A lone tyrosine sits on a helix among a crowd of lysines. It marks a binding site on a DJ-1/PfpI family protein from Mycoplasmatota, the target of a 73-residue minibinder. Every structure and binding outcome here is computed, with nothing measured in an experiment.

The target, possibly one domain of the protein: MKGLILLADYFEDIEALATNDLLRRAKISTELVSMTNSRTVMSQSGLKLQVRKLFSEIKFEDFDFLVIPGGKAVSVTHLESKDTQSAIQYFHENNKLICAICAAPAVLGKHGLLDGKKFTCFPSFEKYAPKGKYLPKKTVVQDGNIITSKAAGTTFDFAYKIISYLLGKDAAKRLSKEIYS

The starting binder: DSARQRAMREFLRQNGLYGSEGIFDDDDIDDLLEVAYPPDEDQRYARRALGLADDEIDRIIAPFRRYARRVLA

Computed backbone of the complex, before any changes:
């Protein structure tokens, strides 16, 4: 099982890196890809992250699920990105898991994926999903093959829901105990 | 489906909390039961998986326990 994680400049550090760390601890492979023309991606906190692959160098069929971290990356890049749209569209059309956290659920909403679906997101970004069923009190929501989460502080809930979807609830529970969370 | 699972689902349905218009679905039933009938030491993962504040969960679980005592007696 392999996940595709989309990193644009100003990606939220906790949401991207903790999700990646937890998935790999659960023995789920991941690729962090740059949405820019550089293998160096700037995080929201000002770190420079080296990645192996540019978005132009990957094939969607090599991946079983998609992860879109939040941060200013959503407003600066993802909301208007044709590349992000094409990824979302591929995973949706192939009934593969799509995971979005913080502001990133707005990108799913903009492209109609949250219509009639339960979801959560960072406050105010639900405006991009007016036909969705917004659950503001939830830290994480799964509806079918879509997992959404609220903010950096809910990243562990987000990652454990992804692991539970892919490997079952016991795998996520074991990991949560192993790392004292 | 166990008797507890059926009771939880029906309780949630009666209270408008279940299904496409509620906040819970079948994936939440076992986590809610684990909070209501905790194993020896560890309901923390179940509470995390439900994705609600502890006081919100407790407001659901206390009435469910009363309901379950009546219908599963």
């Amino acid at each position: 099982m392999k996940g595709l994680i989309l990193l644009a400049d100003y990606f939220e550090d906790i949401e991207a890196l903790a999700t990646n760390d937890l998935l790999r601890r659960a023995k789920i492979s991941t690729e962090l890809v740059s949405m820019t023309n550089s293998r160096t991606v700037m995080s929201q906190s000002g770190l420079k992250l080296q990645v192996r692959k540019l978005f132009s160098e990957i094939k969607f069929e090599d991946f079983d699920f998609l992860v879109i971290p939040g941060g200013k990356a959503v407003s600066v890049t993802h909301l208007e990105s044709k590349d992000t749209q094409s990824a979302i569209q591929y995973f949706h059309e192939n009934n593969k898991l799509i995971c979005a956290i913080c502001a990133a659920p707005a990108v799913l909403g903009k492209h109609g994926l949250l219509d009639g679906k339960k979801f959560t997101c960072f406050p105010s970004f639900e405006k991009y999903a007016p036909k969705g069923k917004y659950l503001p009190k939830k830290t994480v929501v799964q509806d079918g093959n879509i997992i959404t989460s609220k903010a950096a502080g809910t990243t562990f809930d987000f990652a454990y829901k992804i692991i539970s979807y892919l490997l079952g609830k016991d795998a996520a529970k074991r990991l949560s105990k192993e790392i004292y969370s | 489906d166990s008797a507890r699972q059926r009771a939880m689902r029906e309780f949630l349905r009666q209270n408008g909390l279940y299904g496409s218009e509620g906040i819970f679905d079948d994936d939440d039933i076992d986590d809610l039961l684990e909070v209501a009938y905790p194993p020896d030491e560890d309901q923390r993962y179940a509470r995390r998986a439900l994705g609600l504040a502890d006081d919100e969960i407790d407001r659901i679980i206390a009435p469910f326990r009363r309901y379950a005592r009546r219908v599963l007696a």

That tyrosine is the target's Y160. Each step makes one replacement in the working design, the best binder so far, and is judged against it.

## Step 1: Position 51

What does G51->D do in the loop after the binder's helix 3?

Prediction: The result is a far poorer predicted binder. G51 makes a backbone-to-backbone hydrogen bond with the target's T139, while the aspartate version has no reliable pose. Glycine may be needed for its small size or its unusual backbone freedom, so it stays.

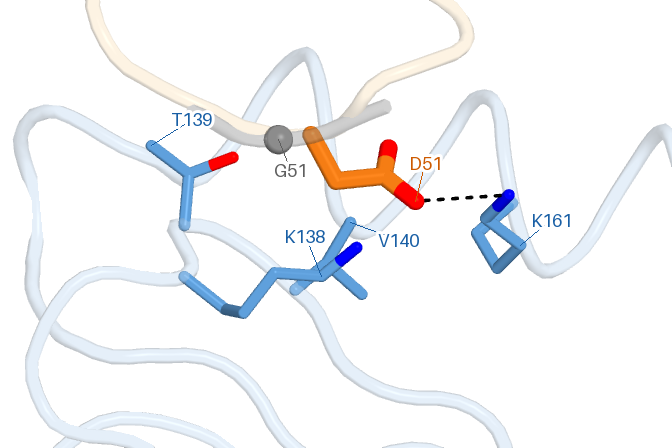
G51->D near the target's K138, T139 and K161, with the old side chain in gray, the new in orange and target residues in blue. The close-ups each come from a single predicted structure, whose polar contacts are dashed; the text counts only contacts that most of the models share.

## Step 2: Position 48

How does R48->Y fare in helix 3?

Prediction: It gives a poorer predicted binder. R48 rests against the target's D157 and Y160 and forms a salt bridge with D157. Tyrosine keeps the packing and reaches S181, but cannot supply the charge, a likely cost. Elsewhere, the binder's G51 gains a hydrogen bond while S20 and D27 lose theirs. Arginine remains.

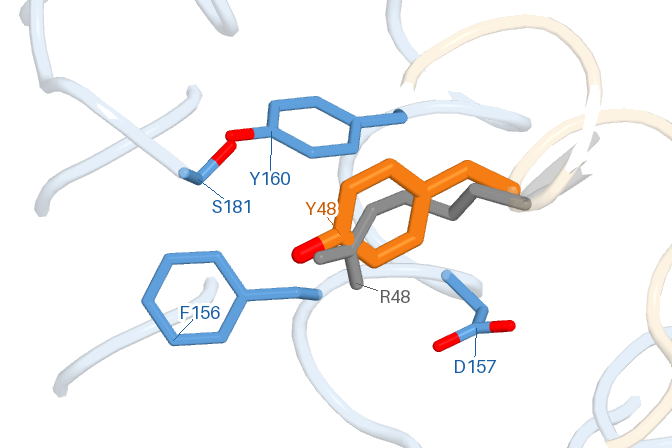
R48->Y beside the target's D157, Y160 and S181.

## Step 3: Position 31

What follows from reversing a charge in helix 2 with D31->R?

Prediction: This design is a poorer predicted binder. D31 pairs with the target's K169, which arginine only grazes and probably repels. The binder's D27 takes over the salt bridge, but E34 loses its own with the target's K173, and the binder's Y45 comes off Y160. D31 is retained.

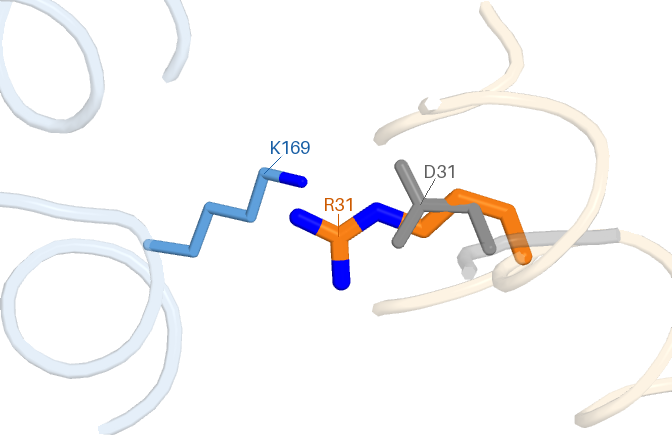
D31->R next to the target's K169.

## Step 4: Position 21

Does shortening a loop side chain with E21->D matter?

Prediction: The variant is a comparable predicted binder. Either acid forms a salt bridge with the target's K133, whose flexible side chain can presumably accommodate both lengths. The working design keeps E21.

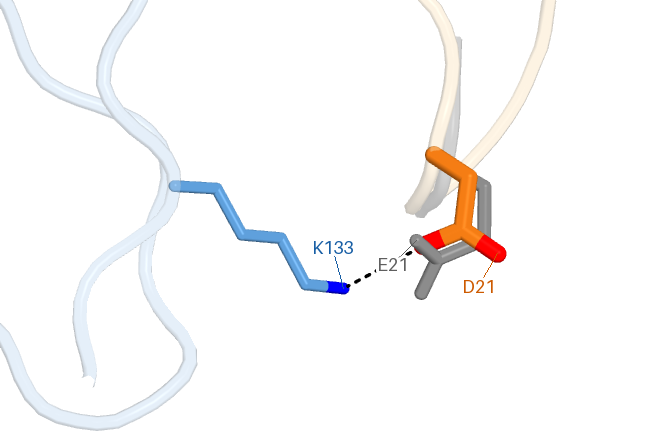
E21->D next to the target's K133.

## Step 5: Position 45

What happens when Y45->F removes a hydroxyl from helix 3?

Prediction: We get a better predicted binder. Y45 lies against the target's Y160, A172 and K173; phenylalanine holds those contacts and adds S176. An aromatic ring, a methyl group and a lysine's carbon chain make a fairly greasy patch, which may suit a ring without a polar tip. F45 joins the working design.

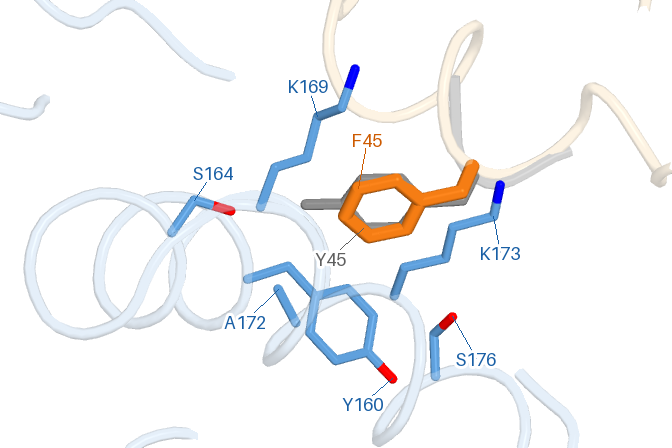
Y45->F among the target's Y160, A172, K173 and S176.

## Step 6: Position 27

What comes of swapping acid for amide with D27->Q in helix 2?

Prediction: It is an about equally good predicted binder. D27 only brushes the target's Q142. The longer glutamine nestles against it and hydrogen-bonds to its backbone, while its own backbone bonds to the target's K169. These contacts bring no clear gain, and the replacement is not adopted here.

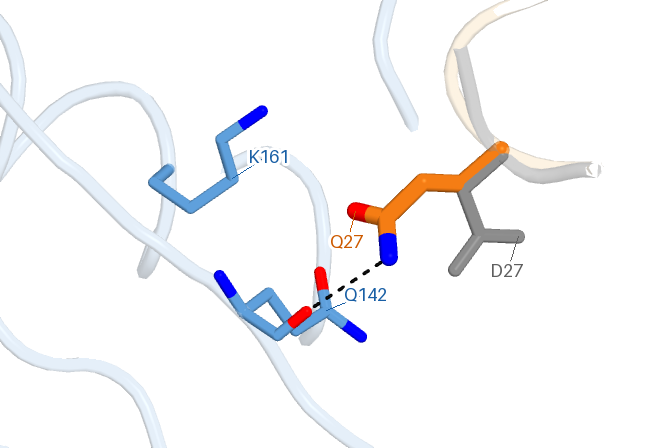
D27->Q near the target's Q142 and K161.

## Step 7: Position 21

How does E21->D behave with F45 in place?

Prediction: The design is again a comparable predicted binder. Aspartate preserves glutamate's salt bridge to the target's K133, and E21 stays.

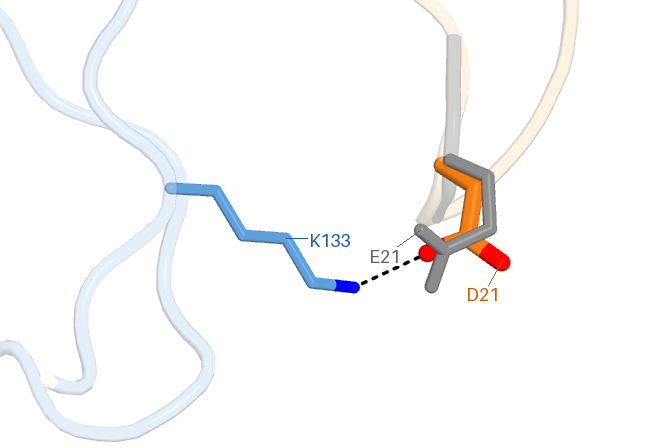
E21->D beside the target's K133.

## Step 8: Position 24

What is the effect of F24->D in the loop before helix 2?

Prediction: A poorer predicted binder results. F24 hardly meets the target's K118, whereas aspartate forms a salt bridge with it. But the binder's G19 loses its hydrogen bond to K118, and S20 and E21 let go of the target's K133. The phenylalanine may support the loop's shape, and it is kept.

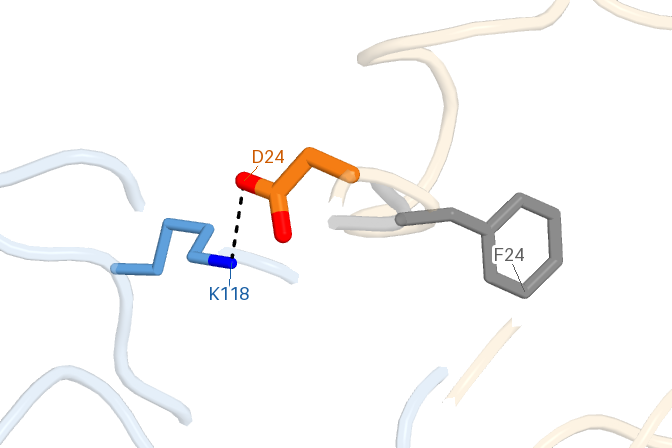
F24->D next to the target's K118.

## Step 9: Position 43

Does Q43->N, a shorter amide in helix 3, change anything?

Prediction: It makes a better predicted binder. Neither side chain has a lasting contact with the target, so the contacts do not explain the gain. The working design now carries N43 and F45.

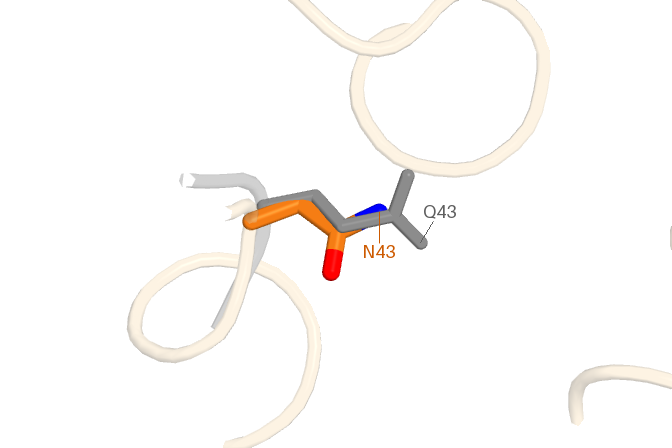
Q43->N, with no target residue close enough to show.

## Step 10: Position 52

How does L52->Q play out in the loop leading to helix 4?

Prediction: This is a far poorer predicted binder. L52 leans on the target's K137 and K138, which glutamine scarcely reaches. Lysines have long nonpolar stems beneath their charges, and leucine probably covers these better than a polar amide can. L52 stays.

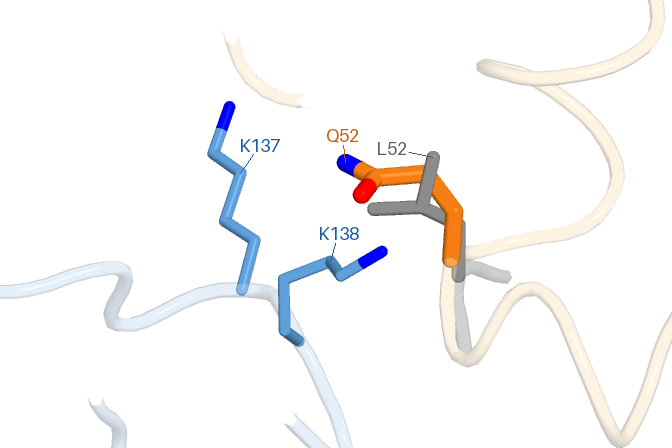
L52->Q beside the target's K137 and K138.

## Step 11: Position 63

What about P63->A, within helix 4?

Prediction: The outcome is a similar predicted binder. Alanine usually suits a helix better than proline, but neither residue makes persistent contact with the target. The working design is unchanged.

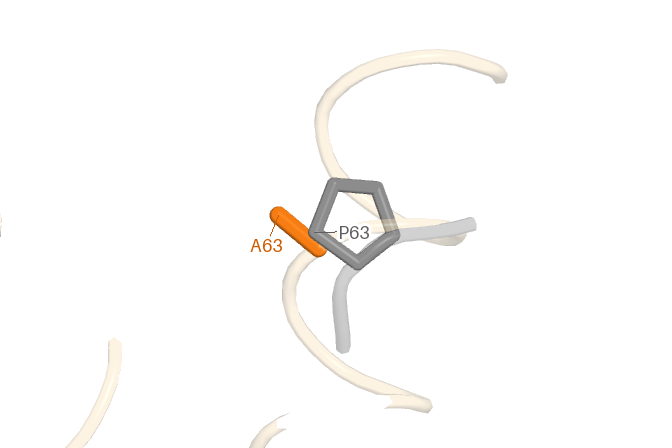
P63->A, with no target residue near enough to draw.

## Step 12: Position 24

What does a different ring do in the loop, with F24->H?

Prediction: It yields a far poorer predicted binder. Where phenylalanine just skims the target's K118, histidine settles against L135, and the binder shifts on the target. As with aspartate, the binder's G19, S20 and E21 lose their links to K118 and K133. Both results suggest that this loop relies on a large nonpolar residue, so F24 remains.

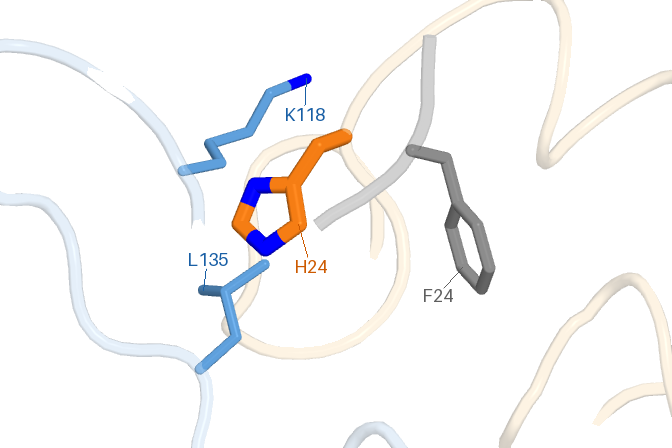
F24->H near the target's K118 and L135.

## Step 13: Position 27

How does D27->Q fare now that N43 is present?

Prediction: This time it is a better predicted binder. Aspartate's faint contacts with the target's Q142 and K169 give way to packing against Q142, a hydrogen bond to its backbone, and a bond from the binder's backbone to K169. These may help, but glutamine makes the same contacts in step 6 with no clear gain, so they do not explain the difference. Q27 is carried forward.

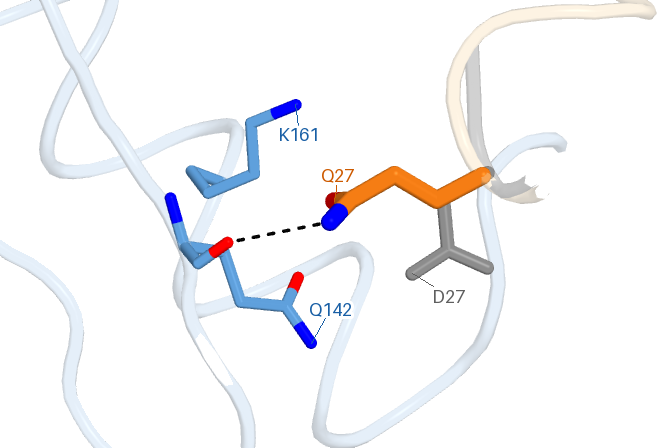
D27->Q beside the target's Q142 and K161.

## Step 14: Position 45

What happens when F45->D puts an acid in helix 3?

Prediction: The design becomes a poorer predicted binder. Aspartate still touches the target's K173 and hydrogen-bonds to S176, but gives up the ring's packing on Y160 and A172. A polar bond seems not to repay that lost nonpolar contact, and F45 stays.

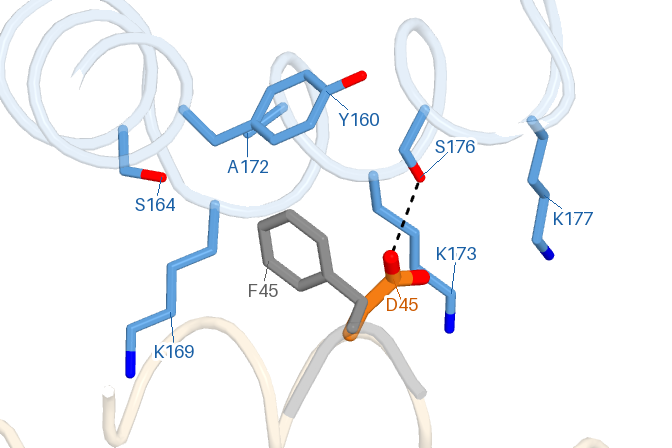
F45->D among the target's Y160, A172, K173 and S176.

## Step 15: Position 21

What does E21->D do alongside Q27, N43 and F45?

Prediction: Once more, it is a comparable predicted binder. The salt bridge with the target's K133 survives the shortening, and the working design retains glutamate.

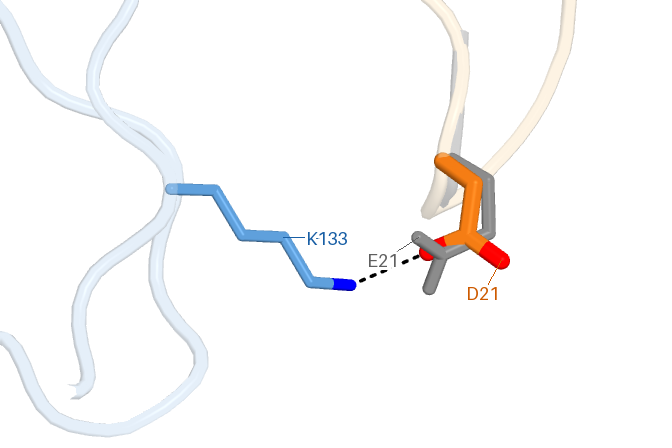
E21->D near the target's K133.

## The resulting design

The best design combines Y45->F, Q43->N and D27->Q. It is a far better predicted binder than the start, with a confidently modelled interface.

Its sequence: DSARQRAMREFLRQNGLYGSEGIFDDQDIDDLLEVAYPPDEDNRFARRALGLADDEIDRIIAPFRRYARRVLA

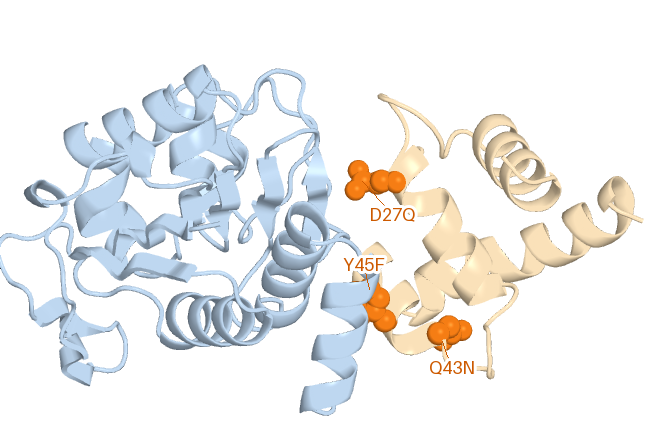
The final complex, with the target in pale blue, the binder in pale orange and side chains that differ from the start as orange spheres.

## What this target wants

The predictions favor nonpolar packing at binder positions 45 and 52: phenylalanine against the target's Y160 and A172, and leucine across its K137 and K138. They favor complementary charges too, with arginine at 48 for the target's D157, an acid at 31 for K169, and either acid at 21 for K133. The binder's E34 and E56 also pair with lysines, though neither is varied here.

In the binder's loops, the models prefer glycine at 51, where the two backbones meet, and phenylalanine at 24, despite its slight contact. Asparagine at 43 is favored for unclear reasons, and glutamine at 27 shows a benefit only alongside it.

The replacements to avoid, by these predictions, put polar side chains at 24, 45 or 52, or break the charge pairs at 31 and 48. Even on this lysine-rich surface, adding an acid at 24, 45 or 51 gives a poorer predicted binder.